# Nanobody design against a gammaproteobacterial phosphopantetheine-containing protein

The target, a phosphopantetheine-containing protein from Gammaproteobacteria (possibly one domain of it): MHKHEFIALVEDFMDIKLTESAMSMQLVDLEGWDSLHAVRLLSELEMLTGHPVPIPAFLKANTLGDIHRLATLEEAL

The starting nanobody, numbered sequentially like the target: QVQLVESGGGLVQAGDSLRLSCAASGLTSSNNRMGWFRQAPGREREFVASISTRGVTFYGTDSVKGRFAISRDNAKNTMYLQMNSLKPEDTAVYYCAALDYSSGGGPTRYWGQGTQVTVSS

Predicted complex (target, then binder):
């Protein structure tokens, strides 16, 4: 999944606008981000990739870029 | 109960077009994502395309992106896949899927039974 596609996915389900600099922003600083958005993003990523995102690795993510790297890994179970 | 019913599959020749439909019933929210997956014999199921209720689309591969177009009619809860310039490698069972977001709960994923698409050379 390319960076621009990942950003478009987040913009769509959060109904916000982002730039590529948002990839390095801390999730806690992302306006509107909460645990419900985290669960929804996991589900969107599973739908698009056909593979579950590892929950322990997702919980360690601090930025959107961290989550994007998880979505591009071929190590999904 | 949520049900997804695919239709429009069949046998066609290379270069032909085909349109798949997926009629959804029982989806509980106005905020959902529908999509198409396909599985050829002996291969893993692969993502083809998806579309949100806002009309935002994603495609699995560049080959599909140039030839396939996903759309939906929110009033009918029906999603479509227009497949143009079909190739023998597009031969697969095509599955409809939906990711439904209910208020107060987490997302739920649903699958259809699939429709066969066969492209002969």
């Amino acid at each position: 999944m390319h960076k621009h596609e990942f950003i478009a996915l987040v913009e769509d389900f959060m109904d916000i606008k982002l730039t590529e600099s948002a990839m390095s922003m801390q999730l806690v600083d992302l306006e509107g981000w909460d645990s419900l958005h985290a669960v929804r993003l996991l589900s969107e990523l599973e739908m698009l990739t056909g593979h579950p995102v590892p929950i322990p690795a997702f919980l360690k993510a601090n930025t959107l870029g961290d989550i994007h790297r998880l979505a591009t890994l071929e190590e999904a179970l | 109960q949520v049900q997804l019913v695919e239709s429009g599959g069949g046998l066609v020749q290379a270069g032909d077009s085909l349109r798949l439909s997926c009629a959804a019933s029982g989806l509980t929210s106005s905020n959902n994502r529908m999509g198409w997956f396909r599985q050829a014999p002996g291969r893993e199921r692969e993502f083809v395309a998806s579309i949100s209720t806002r009309g935002v689309t994603f495609y699995g591969t560049d080959s599909v992106k140039g030839r396939f177009a996903i759309s939906r009619d929110n009033a009918k809860n029906t999603m479509y896949l227009q497949m143009n310039s079909l190739k023998p490698e597009d031969t697969a069972v095509y599955y409809c899927a939906a990711l439904d977001y209910s208020s107060g709960g987490g997302p739920t994923r649903y699958w259809g039974q699939g429709t066969q698409v066969t492209v002969s050379s």

All structures and effects described here are computed predictions, and none has been tested by experiment.

## CDR2 and the contacts around target Met47

In this binder, R54Y with V56L is predicted to reduce binding. The binder's Arg54, in CDR2, forms a salt bridge and a backbone hydrogen bond with target Asp12, while its Val56 packs against the same aspartate. Tyrosine cannot supply that charge, but the variant has no reliable pose, so the cause is uncertain.

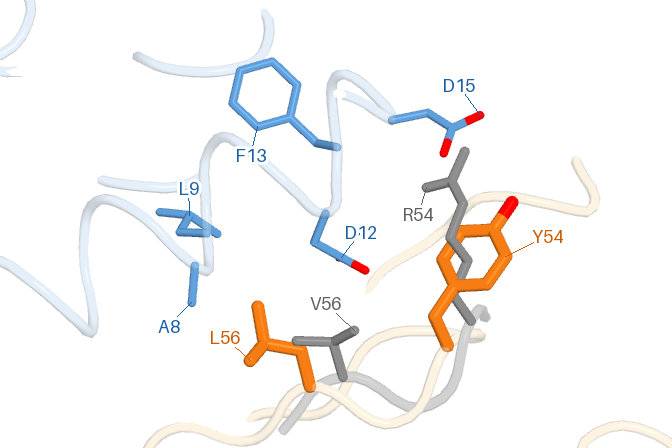
R54Y and V56L beside target Asp12 and Asp15, with old side chains gray, new ones orange and target residues blue. The close-ups each come from a single predicted structure, whose polar contacts are dashed; the discussion ignores those that don't recur across predictions.

If I had to sum up the prediction for M34I with L99V in a word, it'd be worse. Binder Met34 only grazes target Met47, whereas Leu99 in CDR3 rests on the target's helical Ser43, Glu44 and Met47. No dependable pose emerges, though the shorter valine may fall short of that surface.

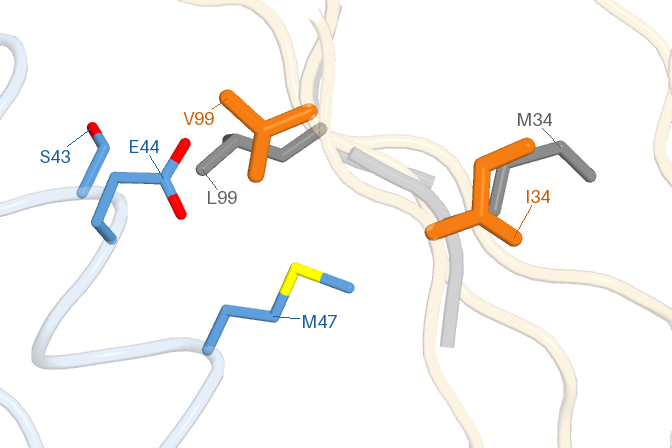
L99V and M34I with target Ser43, Glu44 and Met47.

S52H with A98V appears strongly detrimental to predicted binding. Binder Ser52 hydrogen-bonds to target Asp12, and Ala98 lies at the fringe of target Met47. The model cannot place this variant convincingly. A histidine ring plausibly fits poorly where a small hydroxyl sat, although the valine could contribute.

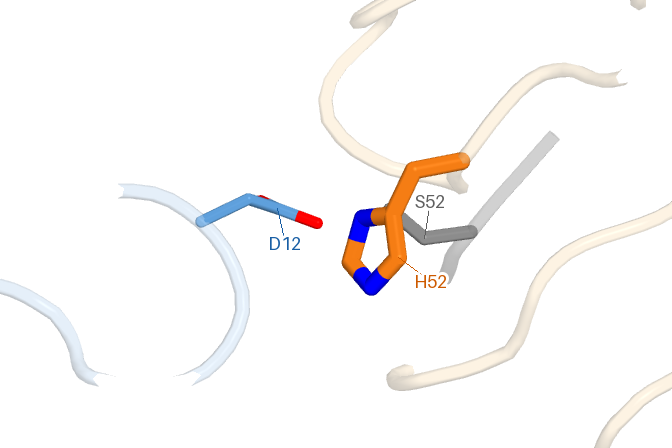
S52H next to target Asp12.

The pair S50M and R109D is predicted to reduce binding sharply. Binder Ser50 brushes target Leu48, and Arg109 lies against target Glu46 and Met47. Without a trustworthy pose I can only infer that aspartate is repelled by Glu46, or that methionine crowds the interface.

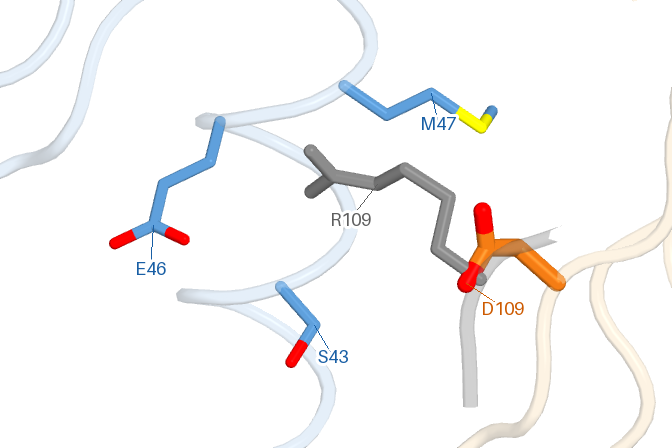
R109D near target Ser43, Glu46 and Met47.

The predicted verdict on R33I with Y101F is much worse. Binder Arg33, in CDR1, forms salt bridges to target Asp12 and Glu44 and packs on Met47. Binder Tyr101 leans on target Arg40 and Glu44, hydrogen-bonding to the latter. Both replacements remove polar partners for these acids, which may be why no clear pose is found.

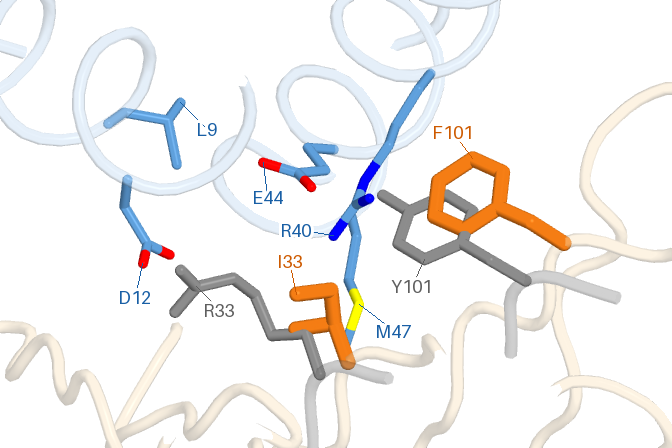
R33I and Y101F among target Leu9, Asp12, Arg40, Glu44 and Met47.

M34L with V56L appears beneficial to binding in the model. Binder Leu34 stays as peripheral as the methionine was. The longer Leu56 keeps valine's contact with target Asp12 and reaches Ala8, which binder Phe58 gives up. Better coverage of this helix is a plausible source of the gain, though neither replacement is tested alone. Both carry forward into the best design so far.

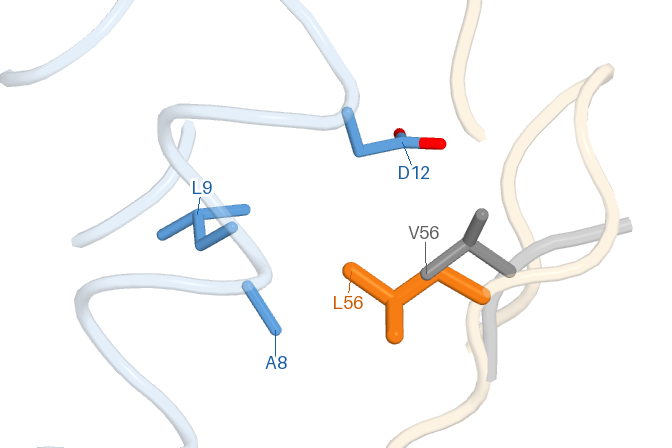
V56L against target Ala8, Leu9 and Asp12.

## CDR1, CDR3 and the surface near target Arg40

In this binder, N31R with R54Y is expected to weaken binding greatly. Binder Asn31 hydrogen-bonds to target Arg40 and the backbone of Phe13, while Arg54 now pairs with target Asp15. The variant's pose is unresolved, but an arginine at 31 would bring positive charge close to Arg40.

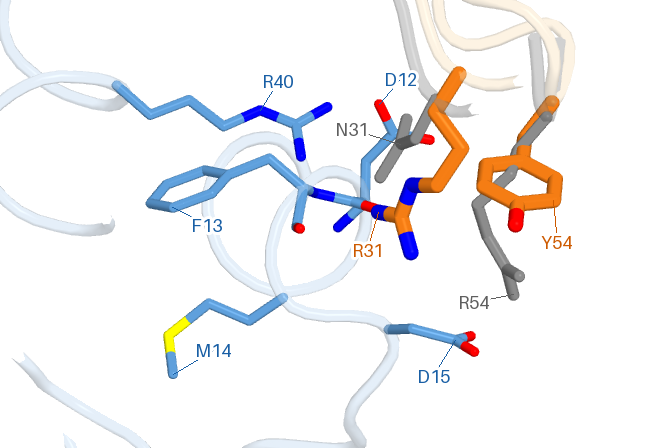
N31R and R54Y with target Asp12, Phe13, Asp15 and Arg40.

Summed up briefly, L56A with L99V is computed to be far worse. The step shortens both the leucine on target Ala8 and Asp12 and the leucine on target Ser43, Glu44 and Met47. No credible pose remains, consistent with a loss of packing on both helices.

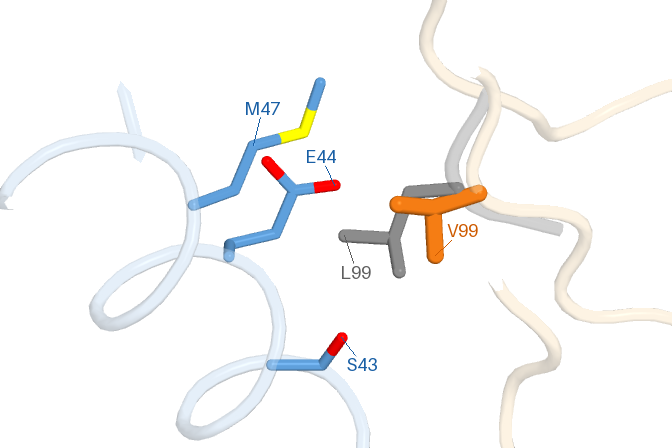
L99V facing target Ser43, Glu44 and Met47.

G35E with Y101F appears detrimental to predicted binding. Binder Gly35 only skims target Met47, but glutamate there comes close to the like-charged target Glu44. Phe101 gives up tyrosine's contacts with target Arg40 and Glu44 and settles on Phe13. The binder shifts, its Arg33 losing target Asp12 and Met47 and its Arg54 trading Asp15 for Glu11. Repulsion and the missing hydroxyl may both contribute.

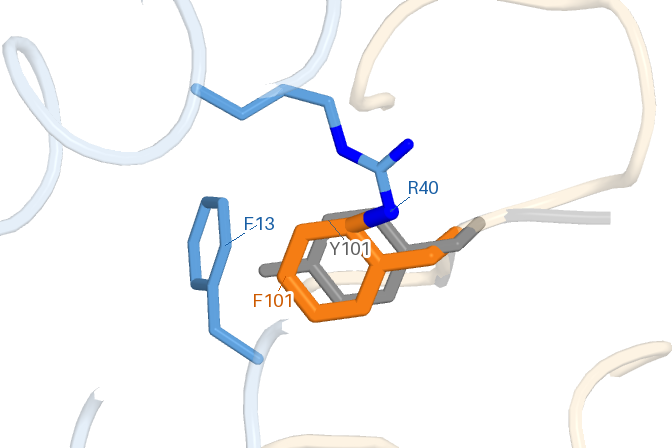
Y101F near target Phe13 and Arg40, with the old binder laid onto the new pose.

Together, N31H and G106L are predicted to boost binding. Binder His31 exchanges asparagine's hydrogen bonds for packing on target Asp12 and Phe13. Leu106 lightly meets target Leu36 and Val39, where glycine had no stable contact. The binder's Gly105 backbone gains a hydrogen bond to target Arg40, while its Arg54 and Tyr101 lose some packing. The ring or a resettled CDR3 could explain the gain, and the best design so far takes on both replacements.

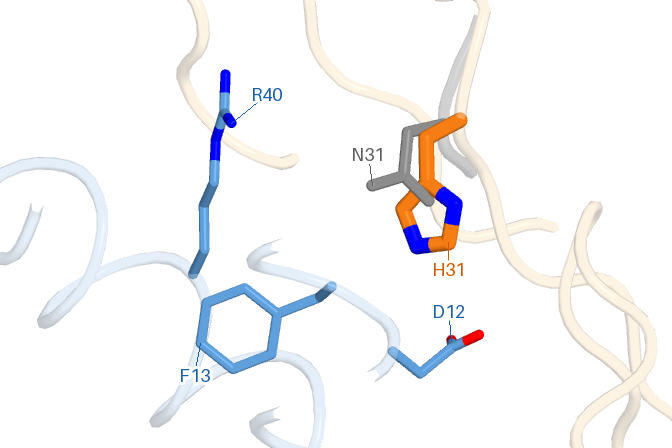
N31H beside target Asp12, Phe13 and Arg40.

My short summary of the prediction for S52G with L99A is much worse. Glycine removes the hydroxyl that bonds to target Asp12, and alanine removes most of the side chain covering target Ser43, Glu44 and Met47. Either loss could explain why the model finds no convincing placement.

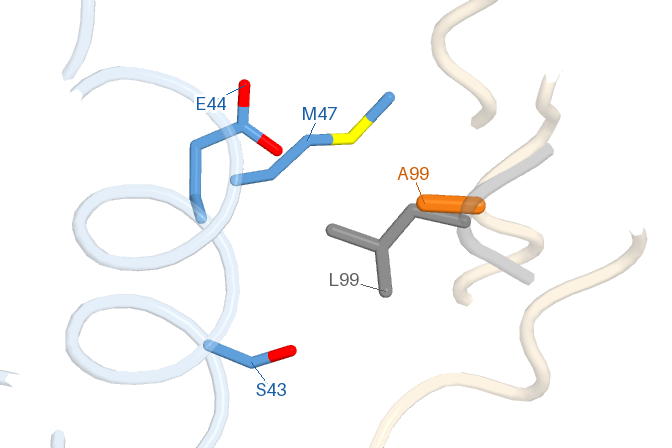
L99A opposite target Ser43, Glu44 and Met47.

## The CDR3 rim along the target's Leu36 to Met47 helix

G104T with L106F appears inconsequential for predicted binding. Binder Thr104 grazes target Leu36 as glycine did, Phe106 makes no lasting contact, and the Gly105 hydrogen bond to target Arg40 disappears. This edge of the loop seems tolerant. The best design so far is unchanged.

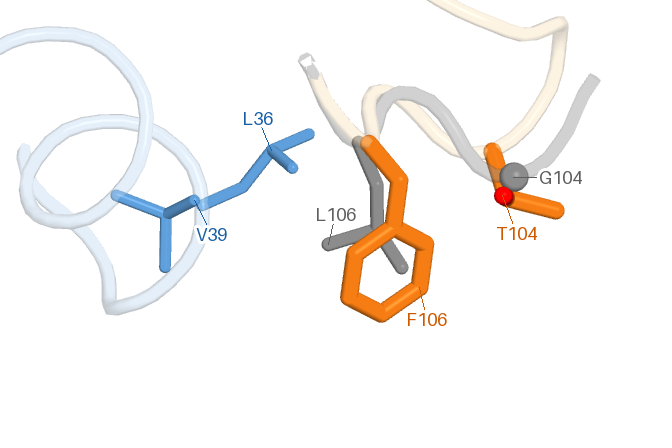
G104T and L106F near target Leu36 and Val39.

In this binder, S50K with P107D is predicted to reduce binding severely. Binder Pro107 sits on target Val39 and Ser43, and Ser50 is just within reach of target Leu48. The pose becomes uncertain. Both replacements put charge beside nonpolar surface, and losing proline may also loosen CDR3.

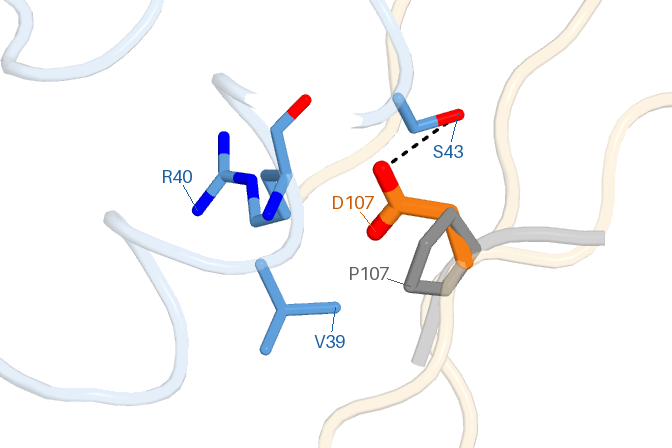
P107D by target Val39, Arg40 and Ser43.

In a word, the prediction for G104S with R109M is better. Binder Ser104 keeps glycine's faint contact with target Leu36, Met109 packs on target Met47 as arginine did, and the Gly105 hydrogen bond is lost. The contacts do not explain the gain, although an uncharged, flexible side chain is a reasonable partner for Met47. Both replacements join the best design so far.

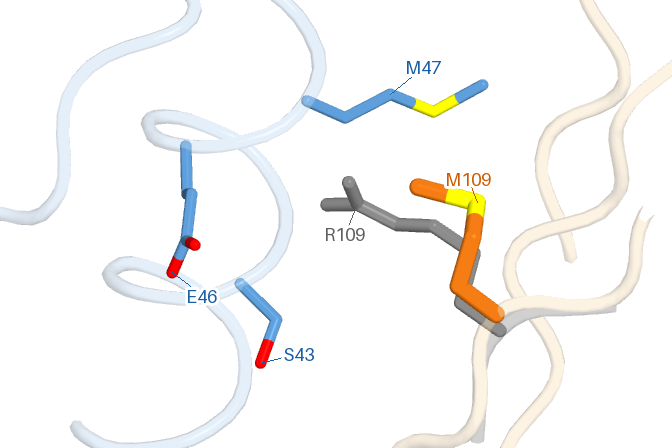
R109M alongside target Ser43, Glu46 and Met47.

## The loops surrounding target Asp12

H31N with G35A appears to have little effect on computed binding. Binder His31, which by now hydrogen-bonds to target Asp12 as well as packing on it and Phe13, gives way to an asparagine whose backbone bonds to target Arg40. Ala35 packs on target Met47 without bringing a charge, and binder Arg54 regains packing on Asp12. These exchanges may offset one another, and neither replacement is kept.

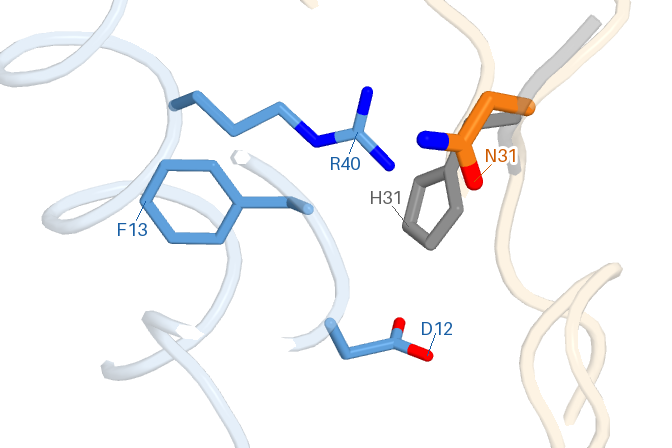
H31N with target Asp12, Phe13 and Arg40.

The combination of H31N and R54Y is not predicted to alter binding appreciably. Binder Asn31 again turns to target Arg40, now also with its side chain. Tyr54 packs on target Asp12 but loses arginine's backbone hydrogen bond there and its salt bridge to Asp15. Binder Arg33 also loses its bridge to Asp12. Arg54 therefore seems dispensable in this setting, so the earlier losses with R54Y may depend on the surrounding residues. The best design so far stands.

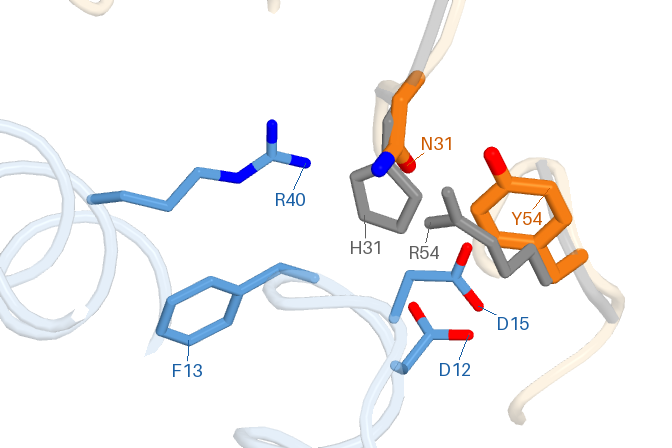
H31N and R54Y among target Asp12, Phe13, Asp15 and Arg40.

If I had to sum up S52Q with L56V, the prediction would be far worse. Binder Gln52 touches target Asp12 without serine's hydrogen bond, and Val56 no longer reaches target Ala8. Binder His31 also loses its bond to Asp12 and its packing on Phe13. The starting design manages with valine at 56, so I suspect the glutamine most.

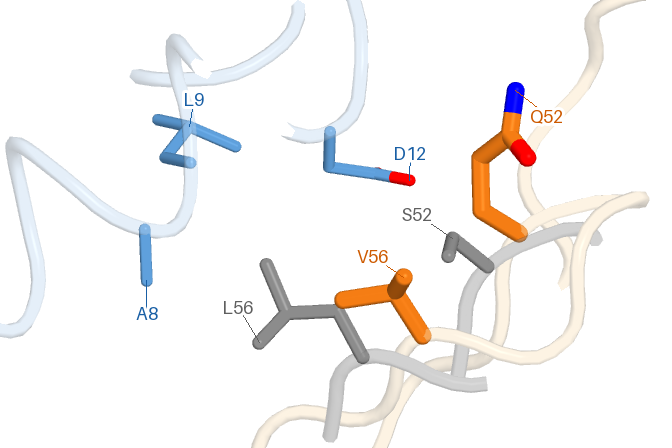
L56V and S52Q at target Ala8, Leu9 and Asp12.

## The whole interface

The best design overall carries N31H, M34L, V56L, G104S, G106L and R109M. It is predicted to bind far better than the start, with moderate confidence in the modelled interface.

Its sequence: QVQLVESGGGLVQAGDSLRLSCAASGLTSSHNRLGWFRQAPGREREFVASISTRGLTFYGTDSVKGRFAISRDNAKNTMYLQMNSLKPEDTAVYYCAALDYSSSGLPTMYWGQGTQVTVSS

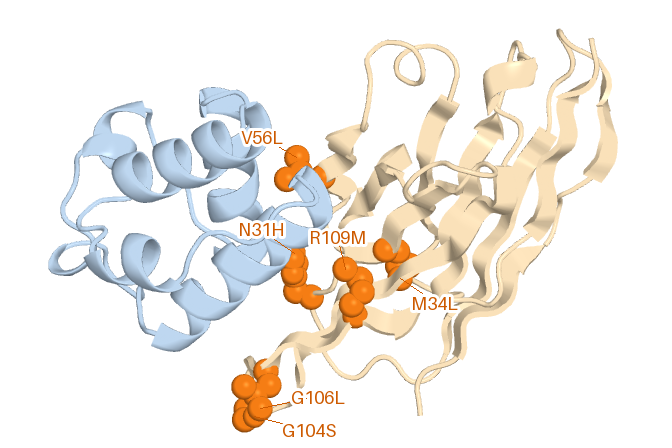
The final complex, with the target pale blue, the binder pale orange and side chains that differ from the start as orange spheres.

The predictions favor a binder that gives the target's acids polar partners and covers the neighboring helical surface with nonpolar side chains. Because replacements came in pairs, each preference is an inference. Arg33 bridges target Asp12 and Glu44, supported by the hydroxyls of Ser52 and Tyr101. Leu99 covers target Ser43, Glu44 and Met47, Pro107 rests on Val39 and Ser43, and Leu56 reaches Ala8. Every step that replaces binder residue 33, 52, 99, 101 or 107 fares worse.

Methionine suits binder position 109, beside target Met47. The binder's Phe37, Phe47 and Phe58 also pack on target Met47 or Leu48, but were never varied. There is more freedom at binder position 31 (histidine or asparagine), at 104 and 106, and sometimes at 54.

The predictions argue against acids at binder positions 35, 107 and 109, arginine at 31, long side chains at 50, and anything that shortens Leu99 or removes Ser52's hydrogen bond to target Asp12.